Fitting a nanobody to a bacterial zinc-binding protein

How does a binder grip a surface where charged and oily groups lie side by side? This site on a bacterial zinc-binding protein posed that problem, mixing acidic and basic helix residues with a strand edge and hydrophobic side chains. Covering the oily groups could release water, but burying a charge without a partner would be costly.

The target sequence was: MESSCTSGSKVLLYSCSGAANTGYLADQIARKLFADGVGKMTCLAAVGAGNSGYIEAARTADLAVVIDGCPVSCGEQIMDKLGIRHVHVSTTDFGIEKSKTAITAEVIDNVTEKVRTLICEKLKPVE

The starting nanobody was: QVQLVESGGGLVQAGGSLRLSCAASGRSFSTYDMGWFRQAPGKEREFVAAITSTGGRTYYADSVKGRFTISRDNAKNTVYLQMNSLKPEDTAVYYCAAANYSTRGRPTAEGYDYWGQGTQVTVSS

The two are predicted to dock like this:
Amino acid sequence: MESSCTSGSKVLLYSCSGAANTGYLADQIARKLFADGVGKMTCLAAVGAGNSGYIEAARTADLAVVIDGCPVSCGEQIMDKLGIRHVHVSTTDFGIEKSKTAITAEVIDNVTEKVRTLICEKLKPVE
Amino acid sequence: QVQLVESGGGLVQAGGSLRLSCAASGRSFSTYDMGWFRQAPGKEREFVAAITSTGGRTYYADSVKGRFTISRDNAKNTVYLQMNSLKPEDTAVYYCAAANYSTRGRPTAEGYDYWGQGTQVTVSS
Repeated sequence: MESSCTSGSKVLLYSCSGAANTGYLADQIARKLFADGVGKMTCLAAVGAGNSGYIEAARTADLAVVIDGCPVSCGEQIMDKLGIRHVHVSTTDFGIEKSKTAITAEVIDNVTEKVRTLICEKLKPVE
Repeated sequence: QVQLVESGGGLVQAGGSLRLSCAASGRSFSTYDMGWFRQAPGKEREFVAAITSTGGRTYYADSVKGRFTISRDNAKNTVYLQMNSLKPEDTAVYYCAAANYSTRGRPTAEGYDYWGQGTQVTVSS
């Protein structure tokens, strides 16, 4: 699919991943969106650690997208604590069950396309 | 521009139930966090409930927890507030609101970009 929906916009992608299948999926979604040119994947840990350059990048992006891998929503909490505007998704929002759903290439592709659609819809001009 | 229209308000006896609806016009409804706020005459607008864009998380003011339920149907571009066990203190104009960015249920009107005109709920004793 065409990645041009984000052309001219600075989209930053943050994943809060871990060992669980849902965290692996969050990481894979962010990497696939980056590889597809939808946005640039950057360091959530640096934002959480208080690195001023990374915080400023998050604040000045046209869209900061946080992809969390579990209900704890650590990525969202980091952004909220710092007052950084963001859009948030959790992989569990898409029917992925922790410790149960196999994370296949098809699952990655399907959920990535849903997240891409959300990003593109968000960047459409408000008429 | 998103336009929000509330409906379902009215007069109800204490202990009764009411279901509010908020119809959104425009595109991209599924990308907004949605909230309900209320304002009684002479008082500040207060947070009631919020729901994330995907519906994955919901948040409630302490005063309504256990009595009110927020939900959304993204296919119908509609958010709902089911209000049970209504009290006279719930009497207010109820407003639907939409946010471009995650609100994480913060109990403040800041961060909500679009607002409806409101619907009156009156709970008689």

Numbering ran sequentially along each chain, not by an antibody scheme. All structures and outcomes were computed rather than measured, so real binding may differ. Each candidate was built on, and compared with, the best design so far, which we will call the baseline.

We began with G56→A in the binder's CDR2 and N100→F in CDR3. G56 had only grazed target D93, while N100 hydrogen-bonded to target K122 through its backbone. Swapped into the baseline, the pair boosted predicted binding and was kept. A56 rested against D93, and F100 retained the backbone bond while covering target L63 and K122. Added nonpolar contact probably helped, though neighbouring contacts also shifted and neither replacement could claim the credit alone.

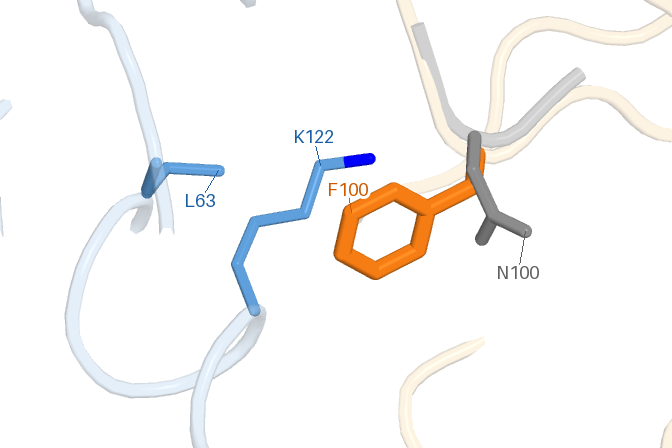
N100→F beside target L63 and K122, with the old side chain gray, the new one orange and target residues blue. These views use one predicted model apiece and draw its polar contacts as dashes; the text counts only contacts that most of the models share.

Next came R57→H in CDR2 and R104→W in CDR3. Binder R57 had a hydrogen bond to target H88 and a salt bridge to D93, and R104 lay against target E76. Here predicted binding suffered badly, and the complex could not be modelled with confidence. Removing two positive charges near acidic residues was a plausible cause, but no reliable contacts were available to confirm it.

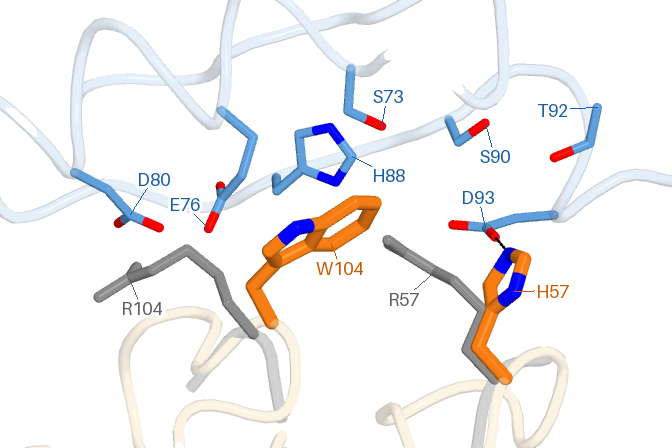
R104→W and R57→H, with target residues including E76, D80, H88 and D93.

The following candidate carried S53→W, replacing a CDR2 serine that scarcely reached target L118. On this prediction, the replacement would make binding far stronger, and it joined the baseline. W53 settled against target F94 and L118 and hydrogen-bonded to the backbone of H88. Binder T54 also gained contacts with D93 and F94, although CDR1 lost a few. The indole apparently suited both needs of this spot, covering a hydrophobic patch while offering its NH to the strand.

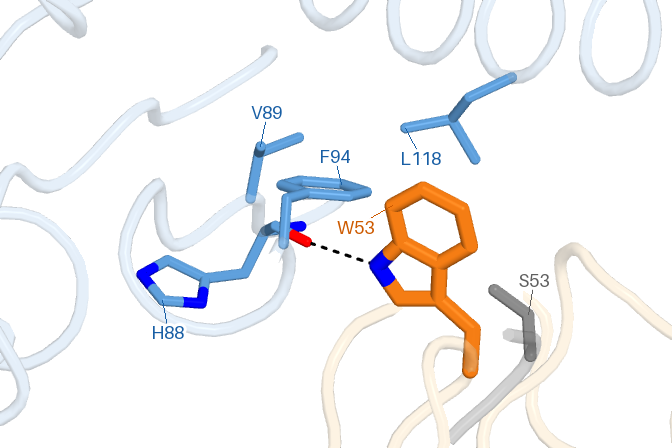
S53→W among target H88, V89, F94 and L118.

R57→N was then paired with S102→K in CDR3. Binder R57 now bridged target E76 and D93 and bonded to H88. S102 hydrogen-bonded to E76 and sat against target H86, their backbones bonded together. In the baseline, these changes severely impaired predicted binding, leaving no trustworthy docked structure. Lost salt bridges or crowding at the strand might have been responsible, but this candidate could not separate them.

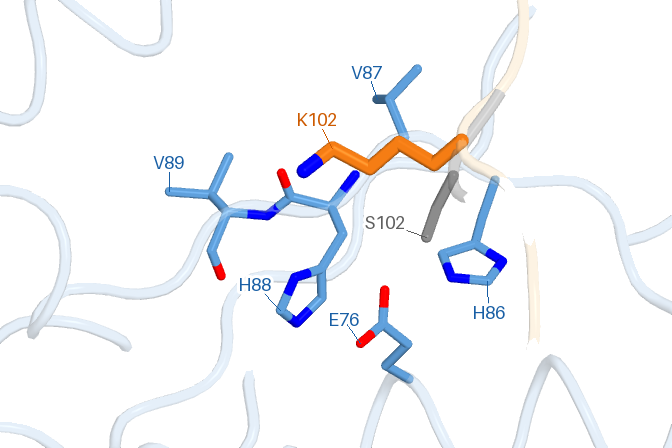
S102→K laid onto the earlier design's pose, near target E76 and H86 through V89.

S102→E changed only that serine, the partner of target E76 and H86. Predicted binding suffered greatly. The glutamate kept the backbone bond and touched H86 and H88, but brought its negative charge close to target E76 and D80, while binder R57 lost its bridge to E76. Repulsion likely outweighed the added contact.

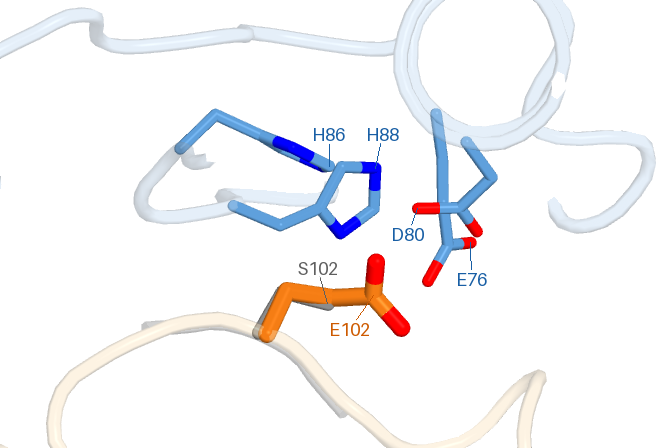
S102→E with target E76, D80, H86 and H88.

With F100→L we turned to the binder ring lying against target K122. By the prediction, this would make binding weaker. The backbone bond survived, but neither L100 nor binder T31 rested on the lysine any longer. A broad ring seemed to cover its long carbon chain better than a branched side chain did.

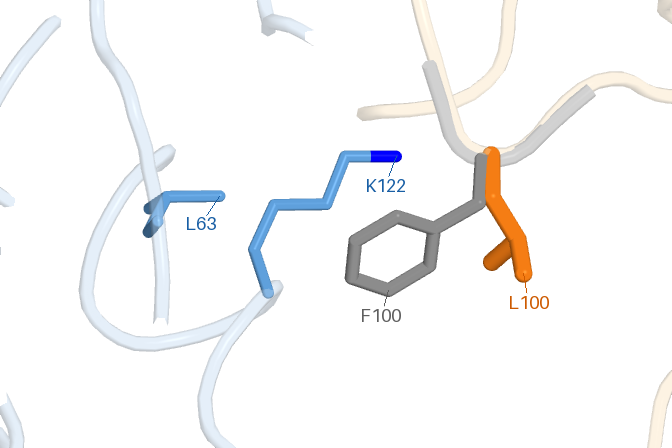
F100→L near target L63 and K122.

T54→S removed a methyl group from a CDR2 residue that hydrogen-bonded to target D93 and nestled against D93 and F94. Introduced into the baseline, it impaired predicted binding. Serine hardly reached D93 despite keeping a hydroxyl, which suggested that the methyl both filled space and held that hydroxyl in position.

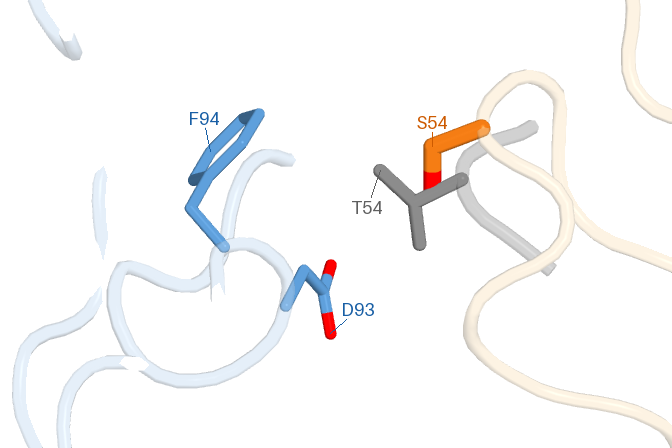
T54→S beside target D93 and F94.

Another candidate combined S28→Y in CDR1 with R104→Y. Binder S28 had hydrogen-bonded to target E121, and R104 lay along E76 and Q77, forming salt bridges with E76 and D80. For this pair, computed binding fell sharply. Y28 touched E121 and bonded to target K124 instead, while Y104 covered the acidic helix without any salt bridge. Losing charge pairing was a likely cost, though Y28 may have contributed.

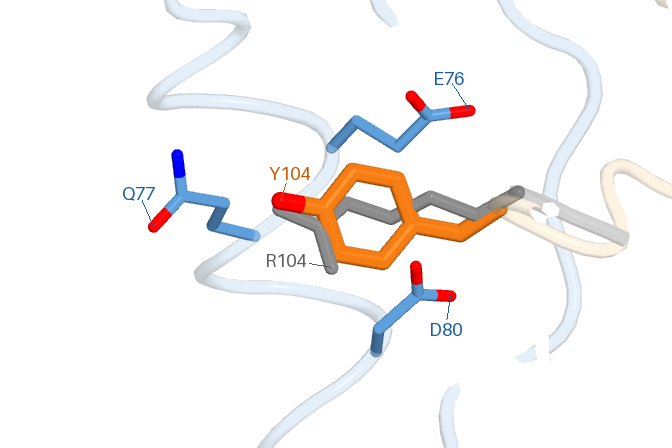
R104→Y with target E76, Q77 and D80.

Y32→E and S102→D came next. Y32, in CDR1, had only brushed target K122, whereas S102 held E76 and H86. Together they were expected to make binding weaker. E32 found no salt bridge to the lysine, and binder S28 lost its bond to E121. D102 kept the backbone pairing but approached the like charges of E76 and D80, so repulsion again seemed involved.

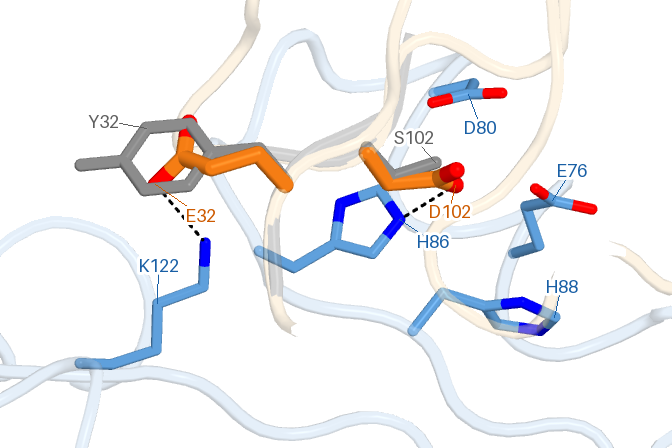
S102→D and Y32→E, with target E76, D80, H86, H88 and K122.

T31→I in CDR1 was tried alongside F100→L. Binder T31 touched target L118, E121 and K122, F100 leaned on K122, and both bonded to that lysine through their backbones. Placed in the baseline, the pair greatly impaired predicted binding. I31 kept the threonine's contacts, L100 again lost the side-chain contact with K122, and S28 let go of E121. The drop exceeded that for leucine alone, hinting that isoleucine disturbed the fit of CDR1.

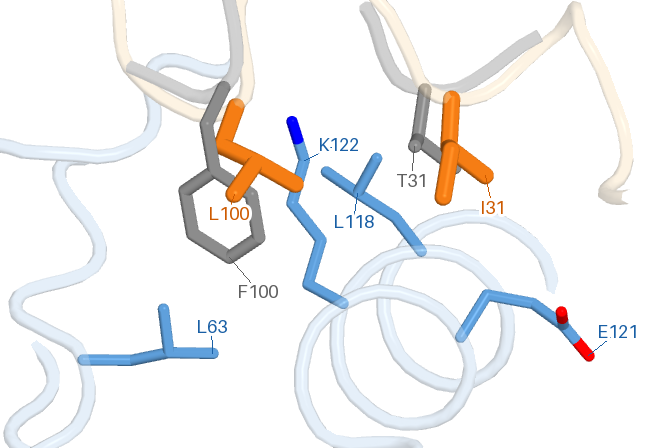
T31→I and F100→L, with target L63, L118, E121 and K122.

S102→K then returned by itself, at the binder serine touching target E76 and H86. Predicted binding suffered. The lysine did form salt bridges with E76 and D80, but binder R104 and R106 lost theirs to D80, so it seemed to compete for partners already taken. With either charge faring poorly, this position appeared to prefer something small and neutral. The steeper fall with R57→N included also pointed to the value of R57.

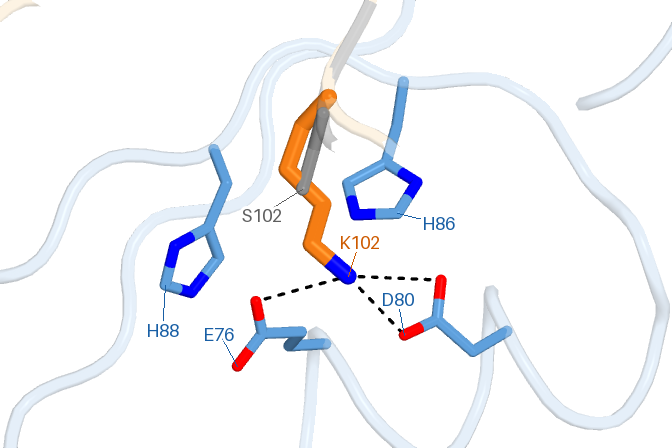
S102→K with target E76, D80, H86 and H88.

In CDR3, Y101→V accompanied R104→E. Binder Y101 rested on target R85 and H86, while R104 touched Q77 and paired with E76 and D80. On this prediction, binding would be weaker. V101 kept the same neighbours. E104 gained a hydrogen bond to H88 but sat near the like-charged E76, and binder R57 and S102 lost their bonds to that glutamate. The charge reversal probably unsettled this polar network, though valine's share was unknown.

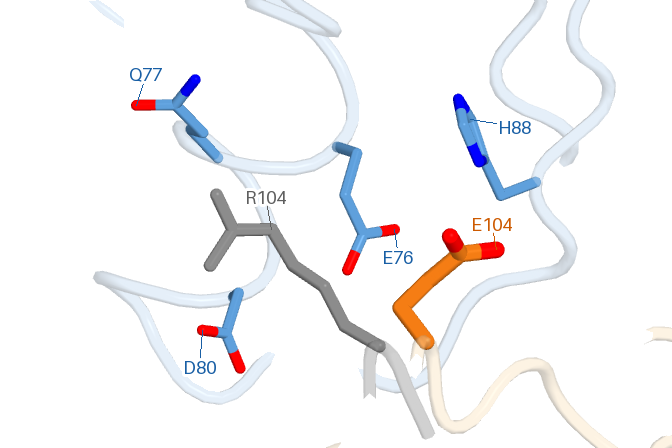
R104→E with target E76, Q77, D80 and H88.

A56→Y was combined with F100→L, changing binder residues that lay against target D93 and K122, respectively. Swapped in together, they strongly impaired predicted binding. Y56 still touched only D93, L100 kept just its backbone bond, and binder T54 lost contact with F94. Since leucine alone had cost less, the bulky tyrosine may have nudged CDR2 out of place.

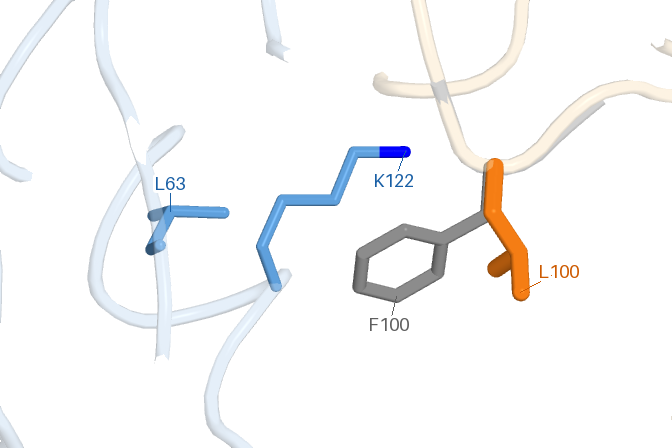
F100→L beside target L63 and K122.

T52→N in CDR2 arrived with Y101→F. Binder T52 had been at the fringe of target D93, and Y101 lay on R85 and H86. With these replacements, predicted binding improved, and both entered the baseline. N52 hydrogen-bonded to D93, while F101 extended its contact to target V87. Either the amide's reach or the ring's closer fit could have explained the gain.

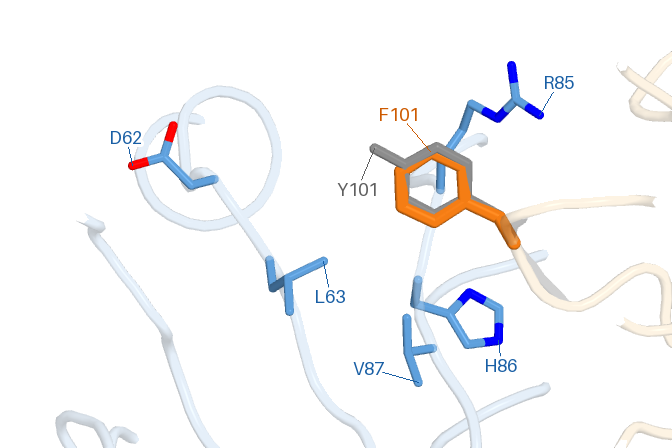
Y101→F with target residues including R85, H86 and V87.

Y32→F was paired with the reversal F101→Y. Binder Y32 made only glancing contact with target K122, and F101 touched R85, H86 and V87. The prediction was that binding would be about the same, so the baseline stayed. F32 remained peripheral, and Y101 gave up V87. This hinted that N52 had mattered more in the preceding gain, although F32 could have masked a loss.

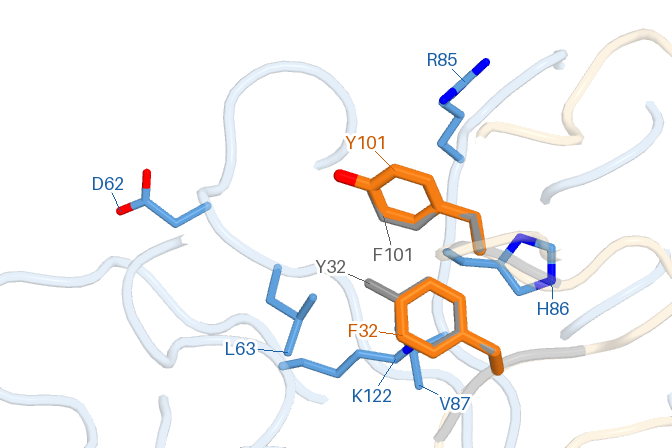
F101→Y and Y32→F, with target residues including R85, H86, V87 and K122.

The best design therefore carried T52→N, S53→W, G56→A, N100→F and Y101→F. Its interface was modelled confidently, and it was predicted to bind far better than the starting nanobody.

Its sequence was: QVQLVESGGGLVQAGGSLRLSCAASGRSFSTYDMGWFRQAPGKEREFVAAINWTGARTYYADSVKGRFTISRDNAKNTVYLQMNSLKPEDTAVYYCAAAFFSTRGRPTAEGYDYWGQGTQVTVSS

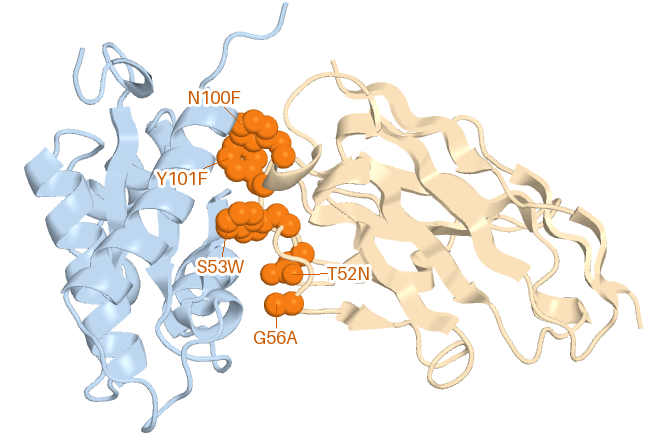
The final complex, with the target pale blue, the binder pale orange and the side chains changed from the start as orange spheres.

So what did this target want? Most clearly, the predictions favored tryptophan at binder position 53, covering target F94 and L118 and bonding to the H88 backbone. They preferred phenylalanine to leucine at 100, against L63 and K122, and accepted either ring tested at 101. Around target D93, they favored N52 and T54 as hydrogen-bond donors, a small residue at 56 and arginine at 57. The acidic helix bearing E76 and D80 was best met by binder R104 and R106, with a small, neutral S102 pairing with the strand at H86, while binder S28 and T31 held the helix at E121 and K122.

The predictions argued against charge of either sign at 102 and against trimming T54 or F100. Less directly, since those replacements came in pairs, they also discouraged giving up the arginines at 57 and 104 or adding bulk at 31 and 56.